Substitutions in a nanobody against Bacillota bis(5'-nucleosyl)-tetraphosphatase (symmetrical)

Target sequence: MPGSLPERPGKVPQALPLQALSLEEALRRAQLKAQATLSPGRYRHVVRVVEMARRLAGHHATDPRPVELAAWIHDLARERPPGELLRLARQAGWEPDAAERADPILLHGPVAAWEAAQEGLTHDPEVLEAVRWHTTARPGLGRTGCLLFLADKLEPGRTYPGVEELRRLAFRDLDQAMAAVLDDLIRYCLDRGLWLPEATVAARNQWLRRGAGTAGGDAKS

Starting nanobody, numbered sequentially along the chain: QWQLVESGGGLVQAGGSLRLSCTASGFTFSIFAVGWYRQTAGNEREWVAFINGRGRTEYADSVKGRFTISRDNAKNTVYLQMNSLKPEDTAVYYCAAYMYRLTRTLTLIEYWGQGTPVTVSS

This is the structural model for those sequences.
Amino acid sequence: MPGSLPERPGKVPQALPLQALSLEEALRRAQLKAQATLSPGRYRHVVRVVEMARRLAGHHATDPRPVELAAWIHDLARERPPGELLRLARQAGWEPDAAERADPILLHGPVAAWEAAQEGLTHDPEVLEAVRWHTTARPGLGRTGCLLFLADKLEPGRTYPGVEELRRLAFRDLDQAMAAVLDDLIRYCLDRGLWLPEATVAARNQWLRRGAGTAGGDAKS
Amino acid sequence: QWQLVESGGGLVQAGGSLRLSCTASGFTFSIFAVGWYRQTAGNEREWVAFINGRGRTEYADSVKGRFTISRDNAKNTVYLQMNSLKPEDTAVYYCAAYMYRLTRTLTLIEYWGQGTPVTVSS
């Protein structure tokens, strides 16, 4: 899809013309795979994420289909055993860091993105980035990635304290919502004694600056 | 140290058959997706057939029903069986293999063969 749907990459005259599914076919296959692979409760969560992502994208005047595809993919590896996540990451050429070794569930996004690309489900780098980084975020995460990160943390089944305020913020200002949800994720890690991913901290500081700019207009983005 | 080598091309009469082979050395071929492509003079390479590491296949409309792609991972080889050949199948045929490595992004790794010419005479 990504490598073939966009024309050949501009800098390589004979870039590999990857066999790509239409976006519609990719969406259909991703949904069927989620339904076949995940437990019913996890599948219902994924459905809610897709719906939330669609609404957020529409509200912020963004084509919802890339984030819908990312949402169908994002949890495909979520219910794998920890040892399998570590093994698959290594097979894909990624050496897990200390946080990932301590909490291998952090690898479910990376593994899902890798498998989707390997199977030819999608080659869209925006979709793959969104899936890969949906648990932790990262500095420079693109619009699709931000929409998925927020949808995953804010879908209607979430009931943690403050979630309603975060949902309202997300429908007002994506940058402020990113900063606030990253703060909440950091508090969650600290409260639970979990490893705090460096990417999450770096992303939080970046969106703190961006969000301040959109709220007051006095900080540079 | 890595290499993809195509073989099996040549001259054949219309209606005939050829089997192309693409053999890899220097890397683990079984995890790669492999495609066959063809190029005529003055034109861009066109995709012909695809097989992923798990054996799922796809074909361009122009060759469906006539061409079959398969793989033998024990021999590090992918085949393209071309039947009912037509003059318009005349081209240089290339195999290419790709995989993604999991990095901070996903990085595409691709290898190309040198091509094997196929000529289909009337």

All structures and binding outcomes described here were predicted by computation, not measured.

1. The first mutant put M99N into the starting nanobody, which served as the template. M99, in CDR3, only grazed target Q118. The substitution was predicted to compromise affinity severely, and the mutant could not be placed reliably on the target. So slight a contact did not explain the loss, though the methionine may have helped shape the loop.

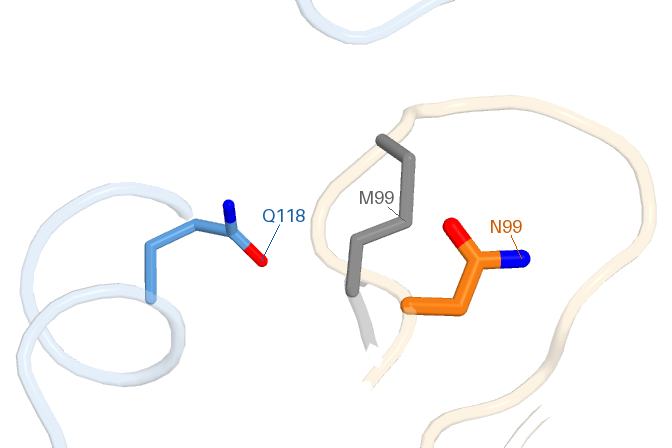
M99N overlaid on the template's pose near target Q118, with the old side chain in gray, the new one in orange and the target in blue. Dashes in these pictures mark polar contacts in a single prediction; a bond that most other predictions lack is treated as absent in the text.

2. T103W replaced a CDR3 threonine that made a backbone hydrogen bond to target R132. As a variant of the template, it was predicted to be a far weaker binder. No dependable binding geometry emerged. A backbone bond can in principle survive a side-chain swap, so the likelier trouble was fitting a bulky indole into this part of the loop.

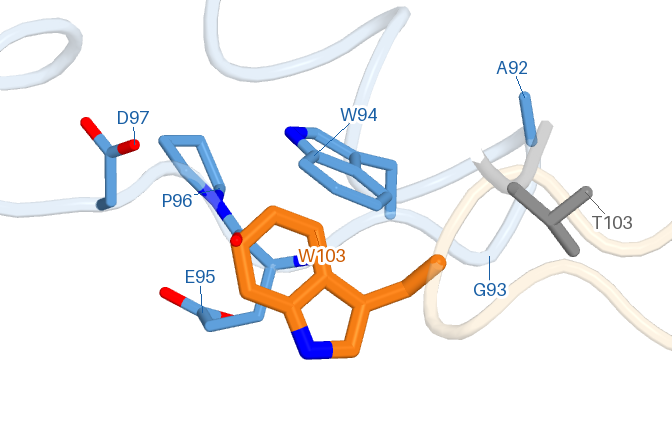
T103W overlaid on the template's pose, beside the target stretch from A92 to D97.

3. Y100L changed a CDR3 tyrosine that lay against target A117, hydrogen-bonded to H123 and made backbone hydrogen bonds to W114 and Q118. The resulting nanobody was modelled as a much looser binder than the template. Its position on the target was uncertain. Leucine had neither the flat ring nor the hydroxyl, suggesting that hydrophobicity alone was insufficient here.

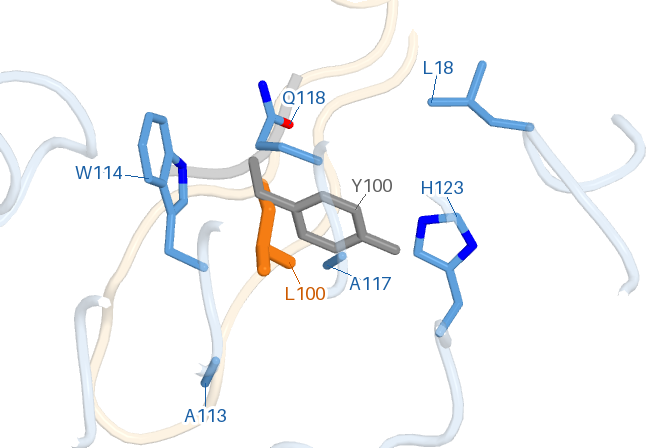
Y100L with target L18, W114, A117, Q118 and H123.

4. E58R reversed the charge of a CDR2 residue that formed a salt bridge with target R29. The substitution was predicted to leave affinity about the same, and the template was kept. The binder shifted, with its R58 resting against target G120 and hydrogen-bonding to that residue's backbone. Either the salt bridge had been worth little or the new contacts made up for it.

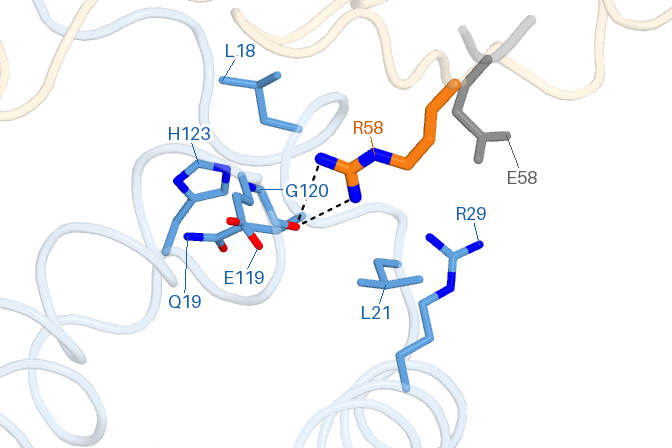
E58R with target L21, R29, E119 and G120.

5. Y100F removed just the hydroxyl from the tyrosine that hydrogen-bonded to target H123. This variant was computed to be a weaker binder than the template. In a shifted pose, the phenylalanine kept the backbone bonds to target W114 and Q118 and lay against A117 and H123, but the hydrogen bond to H123 was gone. The loss was smaller than with leucine, which suggested that both ring and hydroxyl contributed.

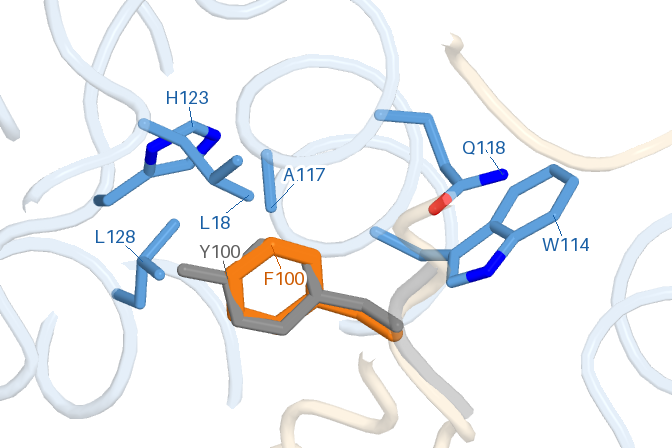
Y100F with target W114, A117, Q118, H123 and L128.

6. R104W altered a CDR3 arginine that leaned on target W94 and W133 and made backbone hydrogen bonds to R132 and W133. The result was a far looser predicted binder than the template, with no trustworthy placement. Arginine can lie along aromatic faces while keeping its charged tip in water, and a rigid tryptophan may have been unable to adopt the same arrangement.

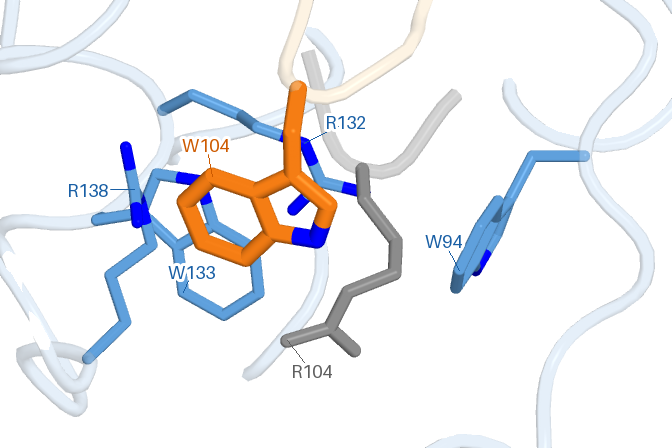
R104W overlaid on the template's pose, with target W94, R132, W133 and R138.

7. L106I moved the branch point of a CDR3 side chain nestled against target A113, W114 and R132. The substitution spared predicted affinity without improving it, and was not carried forward. The isoleucine touched target A113, L128 and R132, while binder L102 picked up target W114 and binder W112 reached target A15. This patch appeared to accept either aliphatic shape.

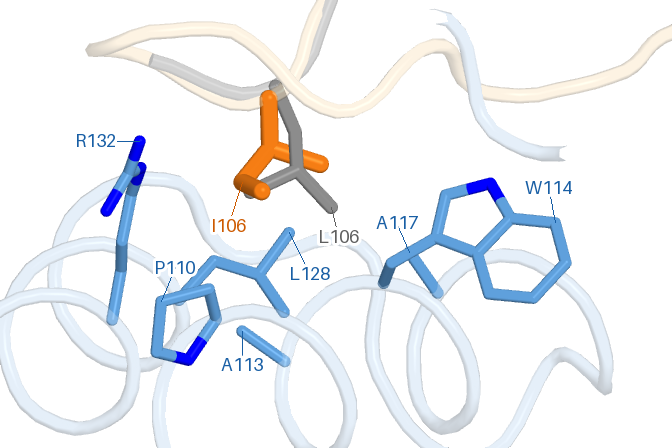
L106I with target A113, W114, L128 and R132.

8. Y100R put a long cationic side chain in place of the tyrosine that met target W114, A117, Q118 and H123. This variant of the template was expected to bind far more weakly, and no reliable complex was found. A flexible, charged residue was probably a poor substitute for a ring lying on the small, nonpolar A117.

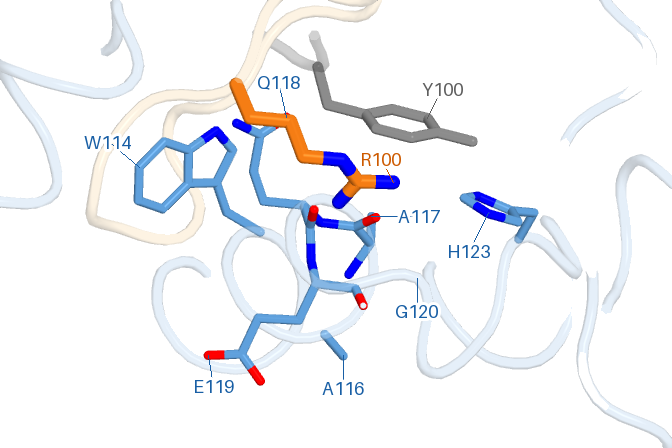
Y100R overlaid on the template's pose, with target W114, A117, Q118 and H123.

9. R54K exchanged one cation for another in CDR2, where the arginine formed a salt bridge with target E119. The resulting nanobody was predicted to bind about as tightly as the template, which stayed unchanged. Lysine made the same salt bridge, so the guanidinium group apparently offered nothing special here.

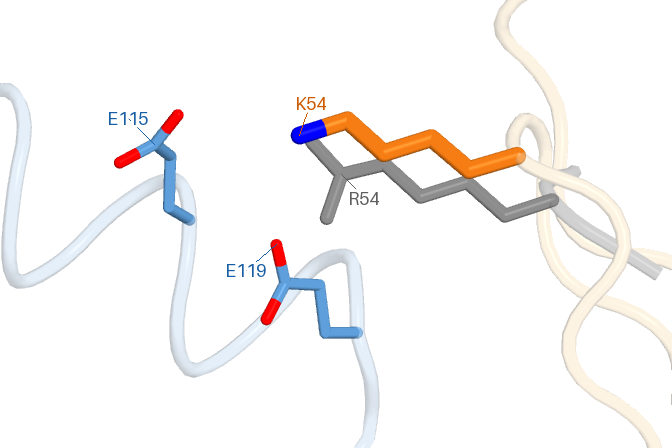
R54K with target E115 and E119.

10. L102Y replaced a CDR3 leucine that sat among target A89, A92, W94, P110 and R132 and shared a backbone-to-backbone hydrogen bond with A92. The substitution sharply reduced predicted affinity. The tyrosine kept those contacts except A89 and added a hydrogen bond to the P110 backbone, but the binder moved. Its R54 lost the salt bridge to target E119, its Y98 left target H123, and its T103 lost the backbone bond to target R132. The pocket seemed to fit the larger ring only at the expense of contacts elsewhere.

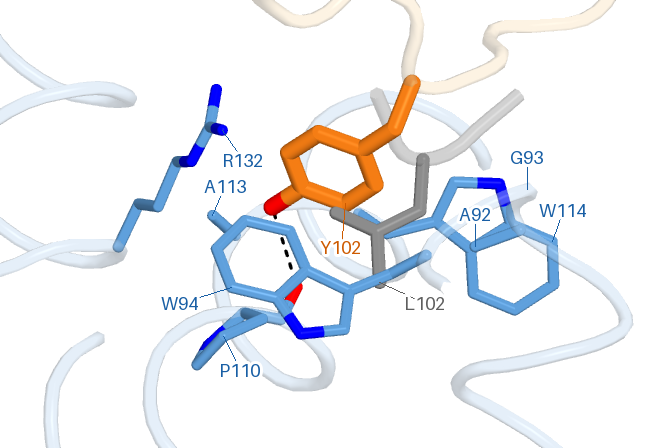
L102Y with target A92, W94, P110 and R132.

11. Y98E swapped a CDR3 tyrosine resting on target L18 and H123 for an acid. As a variant of the template, it was computed to be a much weaker binder, with no convincing position on the target. Losing the aromatic surface and bringing a carboxylate near a leucine were both plausible costs.

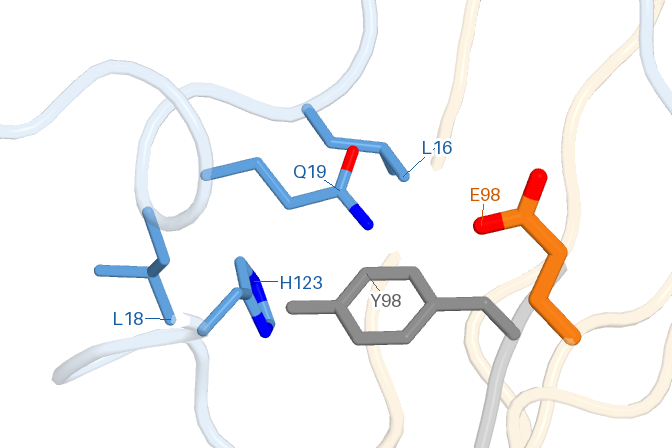
Y98E with target L16, L18, Q19 and H123.

12. E110S shortened and neutralized a CDR3 residue that only brushed target A15 and L16. The mutant was modelled as a far looser binder than the template. The serine made no consistent target contact and the pose changed, separating binder Y98 from target H123 and breaking the backbone bond from binder R104 to target R132. The glutamate's own contacts did not account for this; it may have supported the conformation of CDR3.

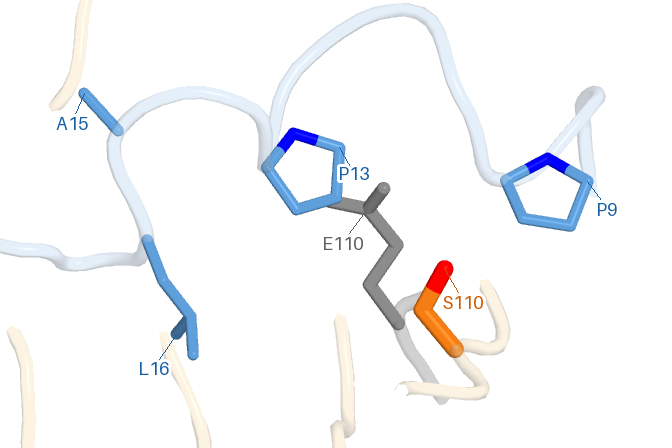
E110S with target P9, P13, A15 and L16.

13. E58L put a nonpolar side chain in place of the CDR2 glutamate paired with target R29. The substitution boosted predicted affinity, and this mutant became the template. The leucine only skimmed target L21, R29 and E119, but the binder repositioned and its framework W47 settled against target A20. Since glutamate and arginine had fared alike, the benefit may have come from having no charge to desolvate beside this mixed patch, or from the new seating.

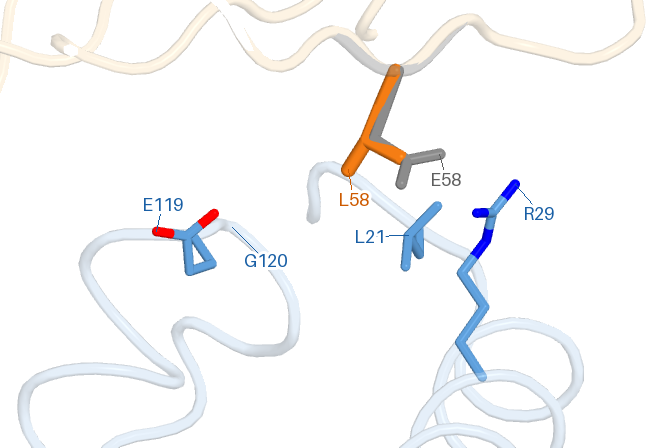
E58L, with the previous binder overlaid on the new pose, near target L21, R29, E119 and G120.

14. G53F added a ring at a CDR2 position that had no persistent target contact. This variant of the new template was predicted to be about equally effective and was not kept. The phenylalanine lay on target Q118 and E119 in an altered pose. Binder I31 reached target Q91 and binder R54 paired with target E115, but binder R104 approached the like-charged target R138. Binder W47, F50 and Y98 also lost their packing against target A20, E119 and H123, respectively. The gains and losses apparently cancelled.

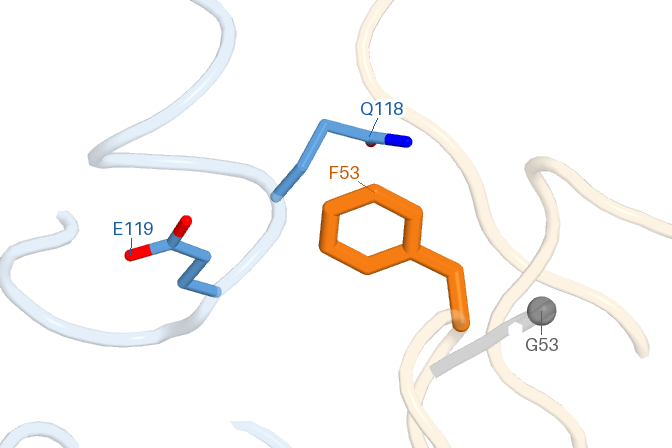
G53F with target Q118 and E119.

15. M99Q replaced the methionine that grazed target Q118 with an amide of similar length. The result was a looser predicted binder than the template. Glutamine touched Q118 just as lightly, so the contacts offered no explanation. With asparagine having cost more on the earlier template, both length and nonpolar character may have mattered to the loop.

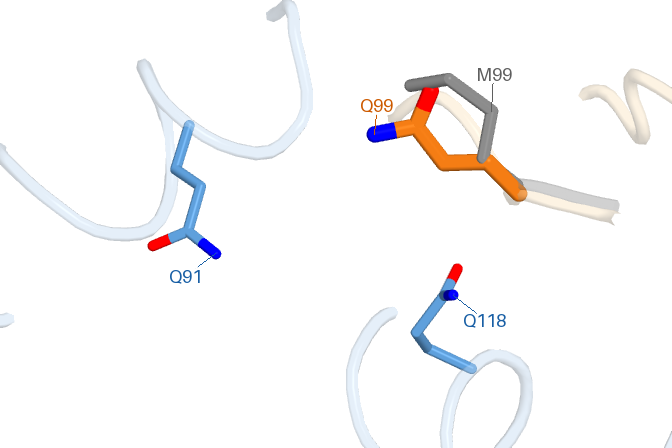
M99Q with target Q91 and Q118.

16. A33S added a hydroxyl to a CDR1 alanine in marginal contact with target Q118. The substitution raised predicted affinity and was carried forward. The serine hydrogen-bonded to the Q118 backbone. In the binder's framework, Y37 and W112 gained packing against target L18, and Y37 also hydrogen-bonded to its backbone. The hydroxyl probably satisfied a nearby backbone group while adding little bulk.

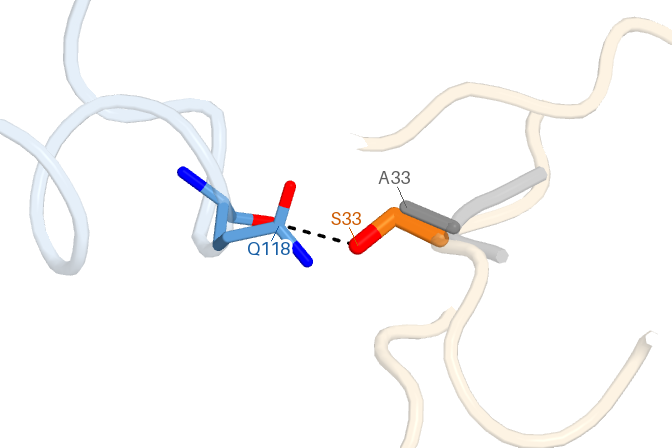
A33S with target Q118.

The best design overall carried A33S and E58L. It was predicted to bind far better than the starting nanobody, with a confidently modelled interface.

Final nanobody: QWQLVESGGGLVQAGGSLRLSCTASGFTFSIFSVGWYRQTAGNEREWVAFINGRGRTLYADSVKGRFTISRDNAKNTVYLQMNSLKPEDTAVYYCAAYMYRLTRTLTLIEYWGQGTPVTVSS

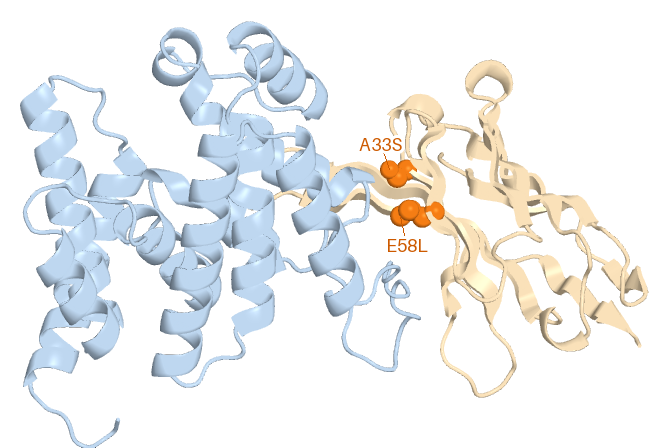
The final complex, with the target in pale blue, the binder in pale orange and the binder's S33 and L58 side chains as orange spheres.

The predictions favored an interface carried mainly by CDR3. They preferred tyrosine at binder position 98, against target L18 and H123, and at 100, with its ring on A117 and its hydroxyl available to H123. Leucine suited position 102, in the pocket of target A89, A92, W94 and P110, and either leucine or isoleucine served at 106. Binder T103 and R104 supplied backbone bonds to target R132 and W133. Around that core, the predictions favored a small hydroxyl at 33 and an uncharged aliphatic residue at 58, with framework Y37, W47 and W112 covering target L16, L18 and A20, and either arginine or lysine at 54. They disfavored large aromatics at 102 to 104, an acid at 98, every replacement tried at 100, and amides at 99 or serine at 110, even though those last two positions hardly met the target.